Biochemist: The target is holo-[acyl-carrier-protein] synthase from Borrelia turicatae, and the binder is an antibody Fv, numbered sequentially along each chain.

Target sequence: MTKSIGCDIIKVTRFNSFLQNRKKLERFFTQREIENSAMKGKGVLESLAGKFSAKESLIKALSPLINIKIKYSLKDIEIISLPKGNIIFQLHNDIKTLINQMNLKLYLTISHEREYAIAFVIVEN

Starting design: VH: QVQLVQSGAEVKKPGSSVKVSCKASGGTLDYYAVSWVRQAPGQGLEYLGYIFDILYVERYNQKFKGRVTITADKSTSTAYMELSSLRSEDTAVYYCARPGDGDGYGGMLKYWGQGTMVTVSS VL: DVVMTQSPLSLPVTLGQPASISCRSSQSLSEDELEWFFYWFQQRPGQSPRRLIYKISSRDSGVPDRFSGSGSGTDFTLKISRVEAEDVGVYYCMQGLLGSFTFGQGTKLEIK

In silico complex, binder last:
């Protein structure tokens, strides 16, 4: 049964500053996410924007389901690309525990077009 | 269309260092992971590491115990591999390689340089 | 460390006949990230290596369709459906994750 949805749209060029600031990259992205995006070549900014949008979409989807603010980092919401082209969340720490205790299933899709990236998250139980 | 042009052959003494350059012609190294691979005479290929300078990503084969340093200069589209504390077993042809345009994640080592012979002898 | 073992190491083939080269890893590559980083390379005499196949089975543009890659887990195969004279050289598999790439020993293909 669908419990919530979340969506986030973001301008790709917002991530230009990340190319010049390793501390900024490492604050929001795991090493695995950084390397996955780097290997997209000219698509690196779109890839970073998509991952960030996915993290924000999950937070938006969880907000109406949670009355107590949990402590999290955006690195705790890791985006994994699979060879068959699908993408999934890999969660860590308190947010992982919450999702497991609430028996929630997460569905994610990301799309981007030149200037924008968008992500949609569906939360079910 | 991109060609990777490497610096010329080098003869070095044990204990010294060598720095090999790899410059893109007809293209760029920006936005691409640049790999370094070596091949000792009559032997197989051995991976050294890679750099993607624009996101500050670099990885090294642990076998070299920090003797290898890979760098890049965005302004000249040139990557460098430096190997220090040279030994006779470091005698090899050293190659740089870059991903293909549009190959996506996992598309490494598409375009190769011509190779640079490094000879370490006393 | 992952060890990649190729067989055979020497492969004499009659012109026009099929050829098959095996690559076996010491650890399973069935984890999703590792499937991104499996390759076959060709090195003709006196030349730099040439990428033939990446992501296990994705053939590069300009590579003849007589070359195909397959496999999963620990066992991977490069097949040439009909060997031609220009196919002489050494073939390498490579696998790894993020700078831990390991090549096989190489397979020398020769025309009988």
């Amino acid at each position: 049964m669908t419990k919530s949805i979340g969506c986030d749209i973001i301008k790709v060029t917002r991530f230009n500053s990340f190319l010049q600031n390793r501390k900024k990259l490492e604050r929001f992205f795991t090493q695995r996410e950084i390397e996955n995006s780097a290997m997209k070549g000219k698509g690196v900014l779109e890839s970073l924007a998509g991952k960030f949008s996915a993290k924000e979409s999950l937070i938006k989807a969880l907000s109406p389901l949670i009355n107590i603010k949990i402590k999290y980092s955006l690195k705790d919401i890791e985006i994994i690309s699979l060879p068959k082209g699908n993408i999934i969340f890999q969660l860590h720490n308190d947010i992982k525990t919450l999702i497991n205790q609430m028996n929630l299933k997460l569905y994610l899709t990301i799309s981007h077009e030149r200037e924008y990236a968008i992500a949609f998250v569906i939360v079910e139980n | 269309q991109v060609q990777l042009v490497q610096s010329g052959a080098e003869v070095k003494k044990p204990g010294s260092s060598v720095k090999v350059s790899c410059k893109a012609s007809g293209g760029t190294l920006d936005y691409y992971a640049v790999s370094w691979v070596r091949q000792a005479p009559g032997q197989g290929l051995e991976y050294l590491g890679y750099i993607f300078d624009i996101l500050y990503v670099e990885r090294y084969n642990q076998k070299f115990k920090g003797r290898v340093t890979i760098t890049a200069d965005k302004s000249t589209s040139t990557a460098y591999m430096e190997l220090s504390s040279l030994r006779s077993e470091d005698t090899a042809v050293y190659y740089c390689a870059r991903p293909g345009d549009g190959d996506g994640y996992g598309g490494m080592l598409k375009y190769w340089g011509q190779g640079t012979m490094v000879t370490v002898s006393s | 460390d992952v060890v990649m073992t190729q067989s055979p190491l020497s492969l004499p083939v009659t012109l026009g006949q099929p050829a098959s080269i095996s690559c076996r890893s010491s650890q399973s590559l069935s984890e999703d990230e590792l499937e991104w980083f499996f390759y076959w390379f060709q090195q003709r005499p006196g030349q730099s290596p040439r990428r033939l196949i990446y992501k296990i089975s994705s053939r590069d543009s300009g590579v003849p369709d007589r070359f195909s890659g397959s496999g999963s887990g620990t066992d991977f195969t490069l097949k040439i459906s009909r060997v031609e004279a220009e196919d002489v050289g050494v073939y390498y598999c490579m696998q790894g994750l993020l700078g831990s790439f390991t090549f096989g020993q190489g397979t020398k293909l020769e025309i009988k």

How does this design sit on the target?

Structural biologist: It has no reliably predicted placement. All the structures and binding outcomes we discuss come from computation, not measurement.

Biochemist: Let's call the best design at each point the parent sequence. What does heavy R59Y + light D32I do?

Structural biologist: The mutant ranks just as poorly as the start, which remains the parent sequence. Replacing these charged residues in CDR-H2 and CDR-L1 leaves the placement uncertain, with no contacts to interpret.

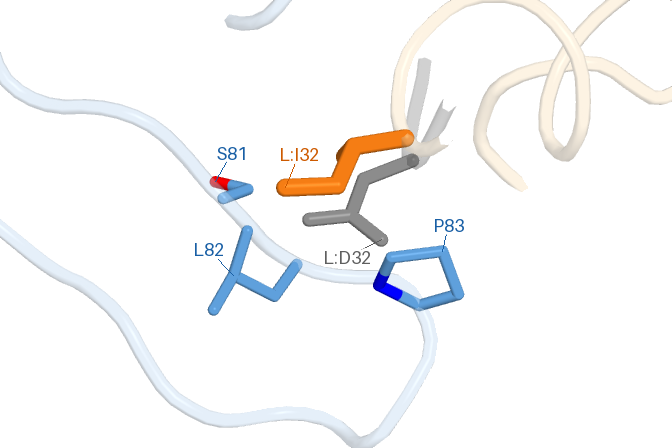
Light D32I near target Ser81, Leu82 and Pro83, with the old side chain gray, the new one orange and target residues blue. The close-ups each come from a single predicted structure, whose polar contacts are dashed; the text follows the consensus of the predictions, so the two can differ.

Biochemist: And heavy P99V + heavy G104E + light E35D?

Structural biologist: This ranks higher and becomes the parent sequence. A defined pose emerges, with heavy Val99 in CDR-H3 against target Met39. Light Asp35 in CDR-L1 touches target Arg32 and hydrogen-bonds to target Asn36 and the Ser81 backbone. Heavy Glu104 makes no consistent contact. Both the hydrophobic and polar contacts may help, but no single mutation can take the credit.

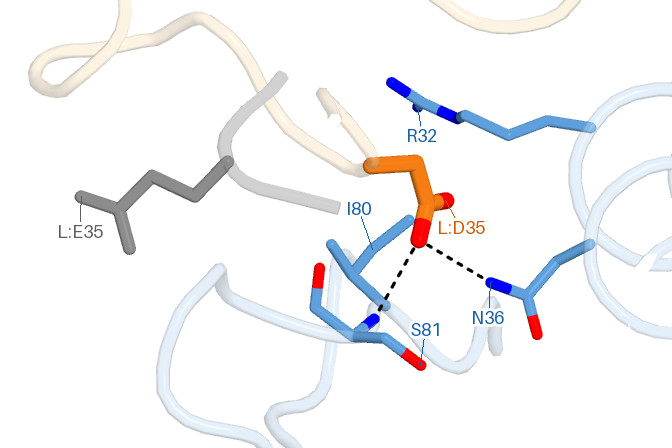
Light E35D with target Arg32, Asn36, Ile80 and Ser81, the old binder overlaid on the new pose.

Biochemist: What about heavy Y56F, in CDR-H2?

Structural biologist: Its rank is essentially unchanged, so tyrosine stays. Phenylalanine still lies against target Gln20, Asn21 and Arg22, but loses the contact with target Leu25 and the hydrogen bond to the Gln20 backbone. The hydroxyl seems dispensable, though new contacts elsewhere may compensate.

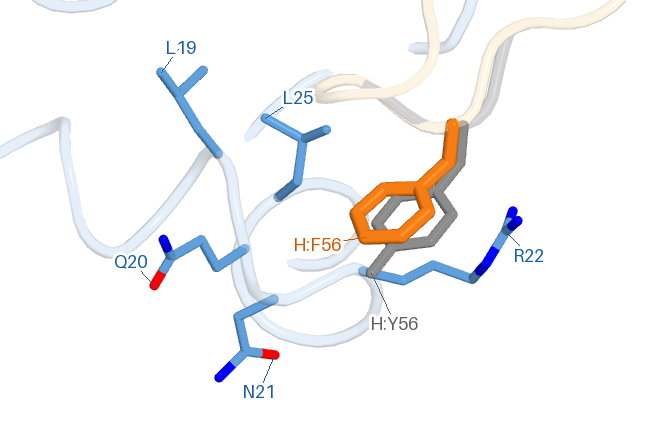
Heavy Y56F beside target Leu19, Gln20, Asn21, Arg22 and Leu25.

Biochemist: How does heavy A33E fare?

Structural biologist: It is predicted to bind far worse and is dropped. Heavy Ala33 in CDR-H1 just grazes target Ala38, and with glutamate the defined pose disappears. A charge may be costly to bury beside that nonpolar side chain.

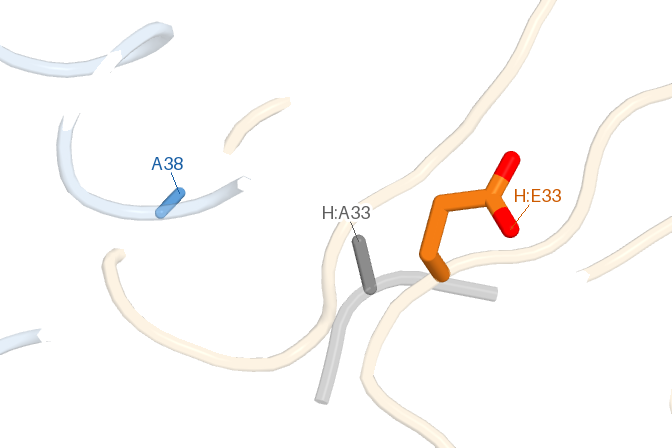
Heavy A33E next to target Ala38.

Biochemist: And heavy M108W, in CDR-H3?

Structural biologist: That is far inferior by the score, so methionine stays. Heavy Met108 rests on target Met39, whereas the mutant cannot be placed reliably. The rigid indole is probably too bulky here.

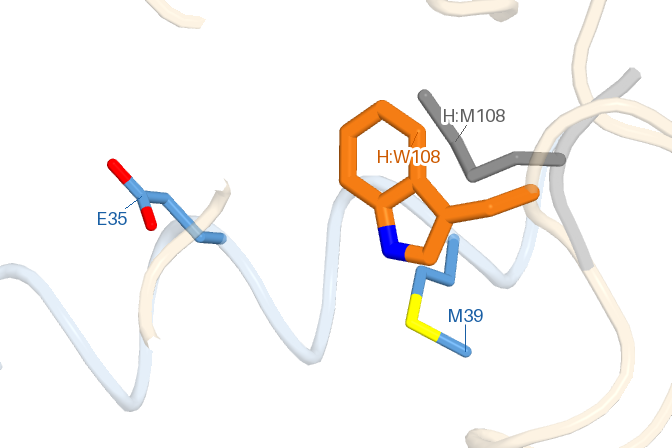
Heavy M108W with target Glu35 and Met39.

Biochemist: What happens with light F37N + light L97D + light G99V?

Structural biologist: The mutant ranks lower and is set aside. Light Phe37 in CDR-L1 contacts target Met39, and asparagine does not. In CDR-L3, position 97 has no lasting contact either way, and light Val99 loses glycine's faint touch on target Glu35. Uncovering target Met39 is a plausible cost, though the mutations are not separated.

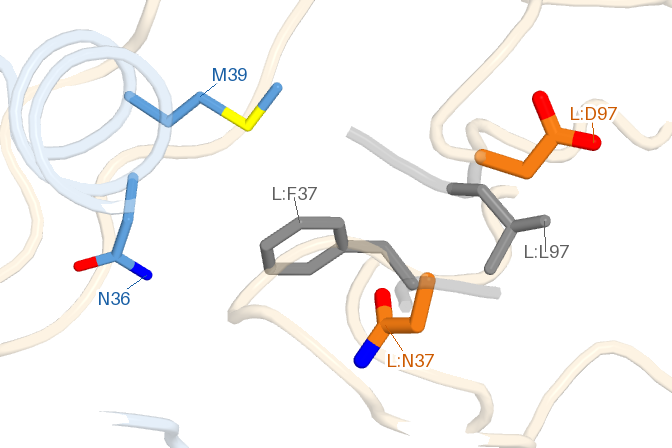
Light F37N and light L97D with target Asn36 and Met39.

Biochemist: What does heavy Y32E do in CDR-H1?

Structural biologist: Predicted binding is worse, and the parent sequence stands. The tyrosine lies against target Gly41 and Lys42, which glutamate only brushes. Heavy Asp101 gains a salt bridge to target Lys42, but several CDR-H2 contacts go. This target loop appears to suit a broad aromatic surface.

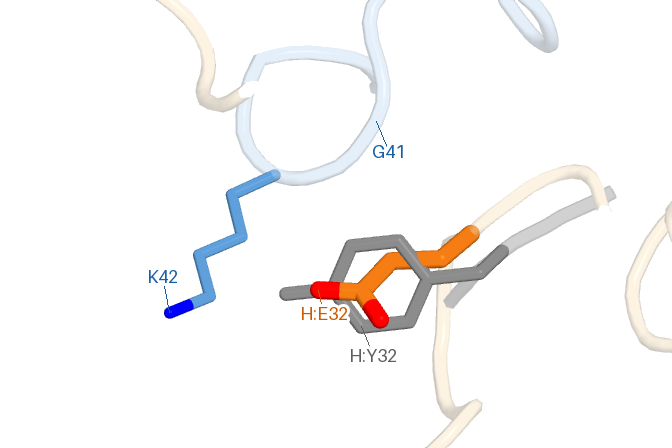
Heavy Y32E beside target Gly41 and Lys42.

Biochemist: How about heavy I54L + heavy M108P?

Structural biologist: It is far superior by the score, and both mutations join the parent sequence. Heavy Leu54 in CDR-H2 keeps isoleucine's contact with target Leu19 but, in this model, not those with Gln20. Heavy Pro108 still meets target Met39. Meanwhile, heavy Gly100 and Gly102 gain backbone-to-backbone hydrogen bonds with target Gly41 and Lys40, respectively. Proline may hold CDR-H3 in a shape suited to that pairing, but either mutation could be responsible.

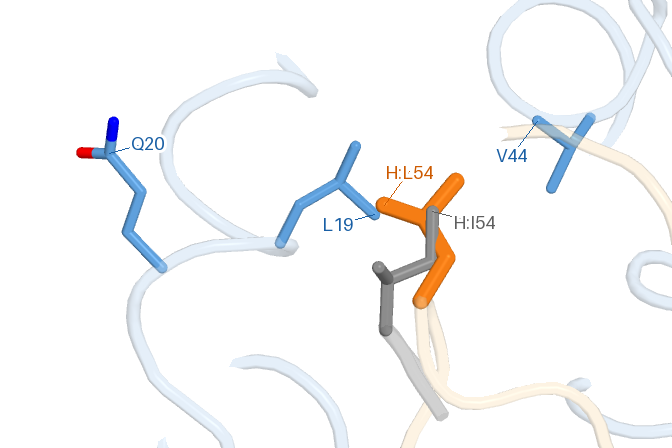
Heavy I54L with target Leu19, Gln20 and Val44.

Biochemist: And heavy D101G?

Structural biologist: It ranks slightly lower and is not kept. Heavy Asp101 touches target Lys42 and hydrogen-bonds to its backbone, while glycine does neither. The backbone bonds from heavy Gly100 and Gly102 also vanish, perhaps because consecutive glycines loosen CDR-H3.

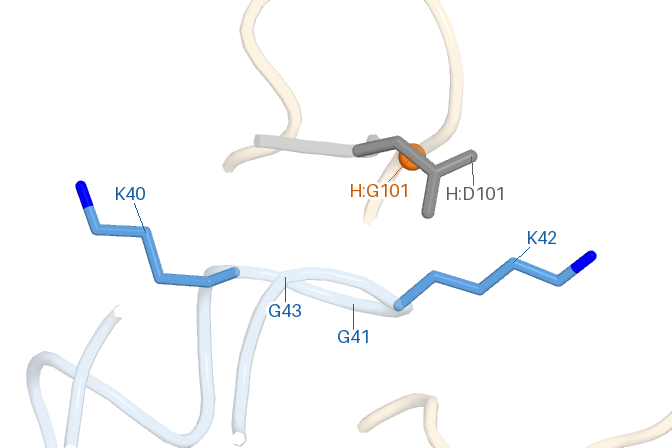
Heavy D101G alongside target Lys40, Gly41, Lys42 and Gly43.

Biochemist: What comes of heavy F52I?

Structural biologist: This mutant is predicted to bind much worse, so phenylalanine remains. Either side chain reaches target Ala38, but the pose moves. Heavy Tyr50 loses target Met39, and heavy Leu55 loses target Ile34 and Ser37. The flat ring may position CDR-H2 in a way that branched isoleucine cannot.

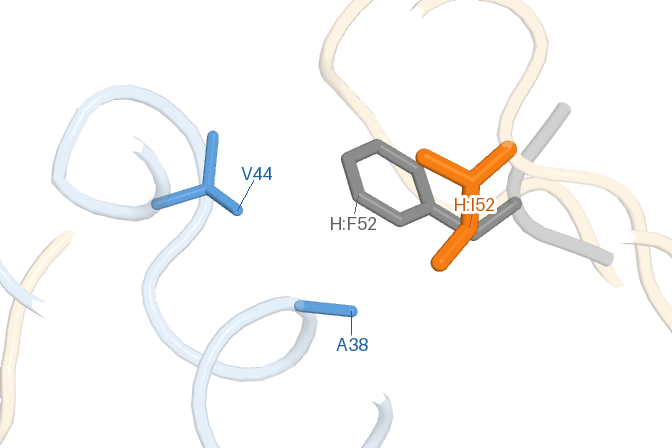
Heavy F52I near target Ala38 and Val44.

Biochemist: What about heavy P108L + light D32E + light W36S?

Structural biologist: It ranks about level with the parent sequence, which stays. Heavy Leu108 keeps the contact with target Met39. Light Glu32 newly reaches target Ile88, and light Ser36, like tryptophan, only skims target Ser81 to Pro83. Heavy Tyr105 gains contacts while heavy Asp103 loses its bonds to target Lys40 and His112, so the changes may cancel.

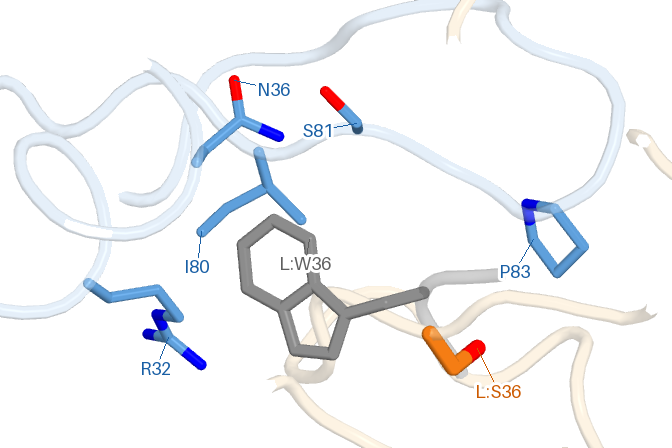
Light W36S with target Arg32, Asn36, Ile80, Ser81 and Pro83.

Biochemist: And heavy A33L + heavy G102W + light D35V?

Structural biologist: Predicted binding hardly changes, and none is carried forward. Heavy Leu33 fits against target Ala38 and Met39, suggesting that glutamate's problem there is more charge than size. Heavy Trp102 keeps the backbone bond to target Lys40, spreads over target Lys40, Gly43, Glu46 and Ser47, and hydrogen-bonds to target His112. Light Val35 grazes target Ser81, as aspartate now does. Losses elsewhere, including the heavy Gly100 backbone bond, may offset the added contacts.

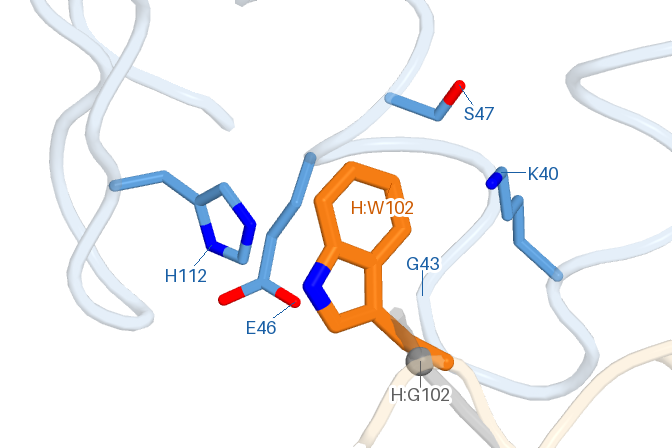
Heavy G102W among target Lys40, Gly43, Glu46, Ser47 and His112.

Biochemist: How does heavy Y56D compare?

Structural biologist: It ranks slightly higher and becomes the parent sequence. Tyrosine's hydrogen bond, by now to the target Leu19 backbone, is lost. Aspartate still touches target Arg22, and the backbones of heavy Asp56 and Leu55 both gain hydrogen bonds to it. A negative charge may suit that arginine, although no salt bridge is modelled.

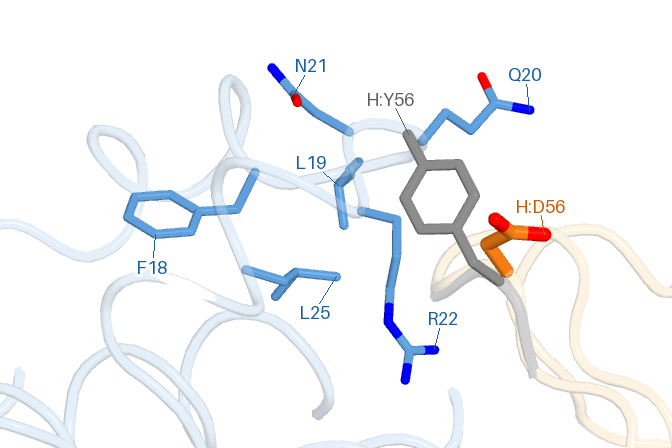
Heavy Y56D with target Phe18 through Arg22 and Leu25.

Biochemist: What does heavy R59N + light L34H do?

Structural biologist: It is inferior by the score and is discarded. Heavy Arg59 forms a salt bridge with target Glu35, which asparagine reduces to a hydrogen bond. Light His34 keeps leucine's contact with target Ile80 but trades target Gln90 for Leu82. The lost charge pair may matter, but histidine could contribute too.

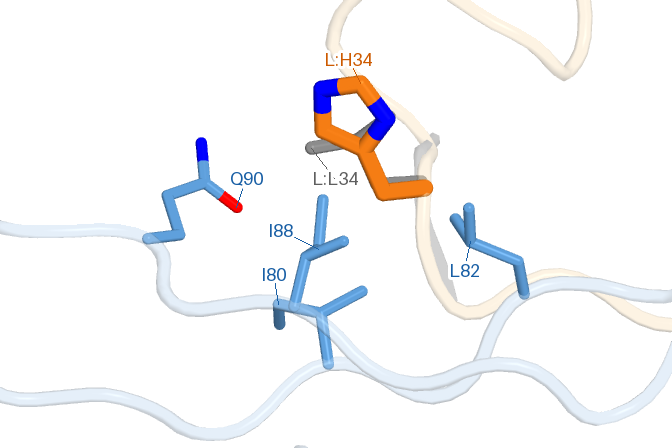
Light L34H near target Ile80, Leu82, Ile88 and Gln90.

Biochemist: Which design is best overall?

Structural biologist: The one carrying heavy I54L + heavy Y56D + heavy P99V + heavy G104E + heavy M108P + light E35D. It ranks far higher than the start, and its interface is confidently predicted.

Final design: VH: QVQLVQSGAEVKKPGSSVKVSCKASGGTLDYYAVSWVRQAPGQGLEYLGYIFDLLDVERYNQKFKGRVTITADKSTSTAYMELSSLRSEDTAVYYCARVGDGDEYGGPLKYWGQGTMVTVSS VL: DVVMTQSPLSLPVTLGQPASISCRSSQSLSEDELDWFFYWFQQRPGQSPRRLIYKISSRDSGVPDRFSGSGSGTDFTLKISRVEAEDVGVYYCMQGLLGSFTFGQGTKLEIK

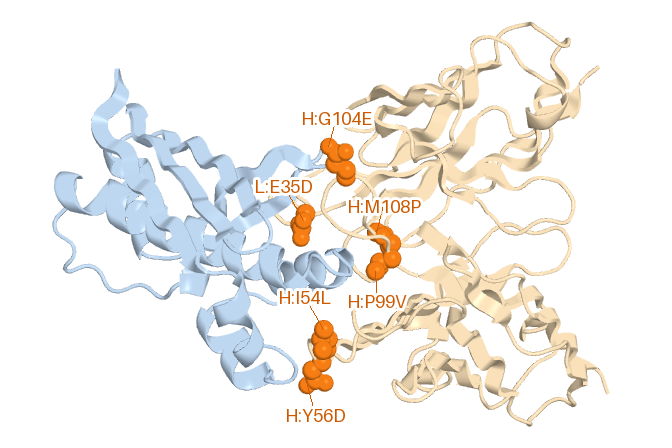
The whole final complex, with the target pale blue, the binder pale orange and side chains that differ from the start as orange spheres.

Biochemist: So what does this target want from a binder?

Structural biologist: The predictions favor moderately sized nonpolar side chains around target Met39, as with heavy Val99 and Pro108, and a CDR-H3 backbone that pairs with target Met39 to Gly41. They favor aromatic rings at heavy 32, against target Gly41 and Lys42, and at heavy 52, against target Ala38. Heavy Leu54 and Leu55 cover hydrophobic surface including target Leu19, Leu25 and Ile34, while CDR-L1 meets target Ile80 and Pro83.

Among polar contacts, the best model pairs heavy Arg59 with target Glu35, and heavy Asp56, Asp101 and Asp103 with target Arg22, Lys42 and Lys40, respectively.

The predictions disfavor glutamate at heavy 32 or 33, isoleucine at heavy 52, tryptophan at heavy 108 and, mildly, glycine at heavy 101. Keeping light Phe37 and Leu34 also looks sensible, though that evidence comes only from combined mutations.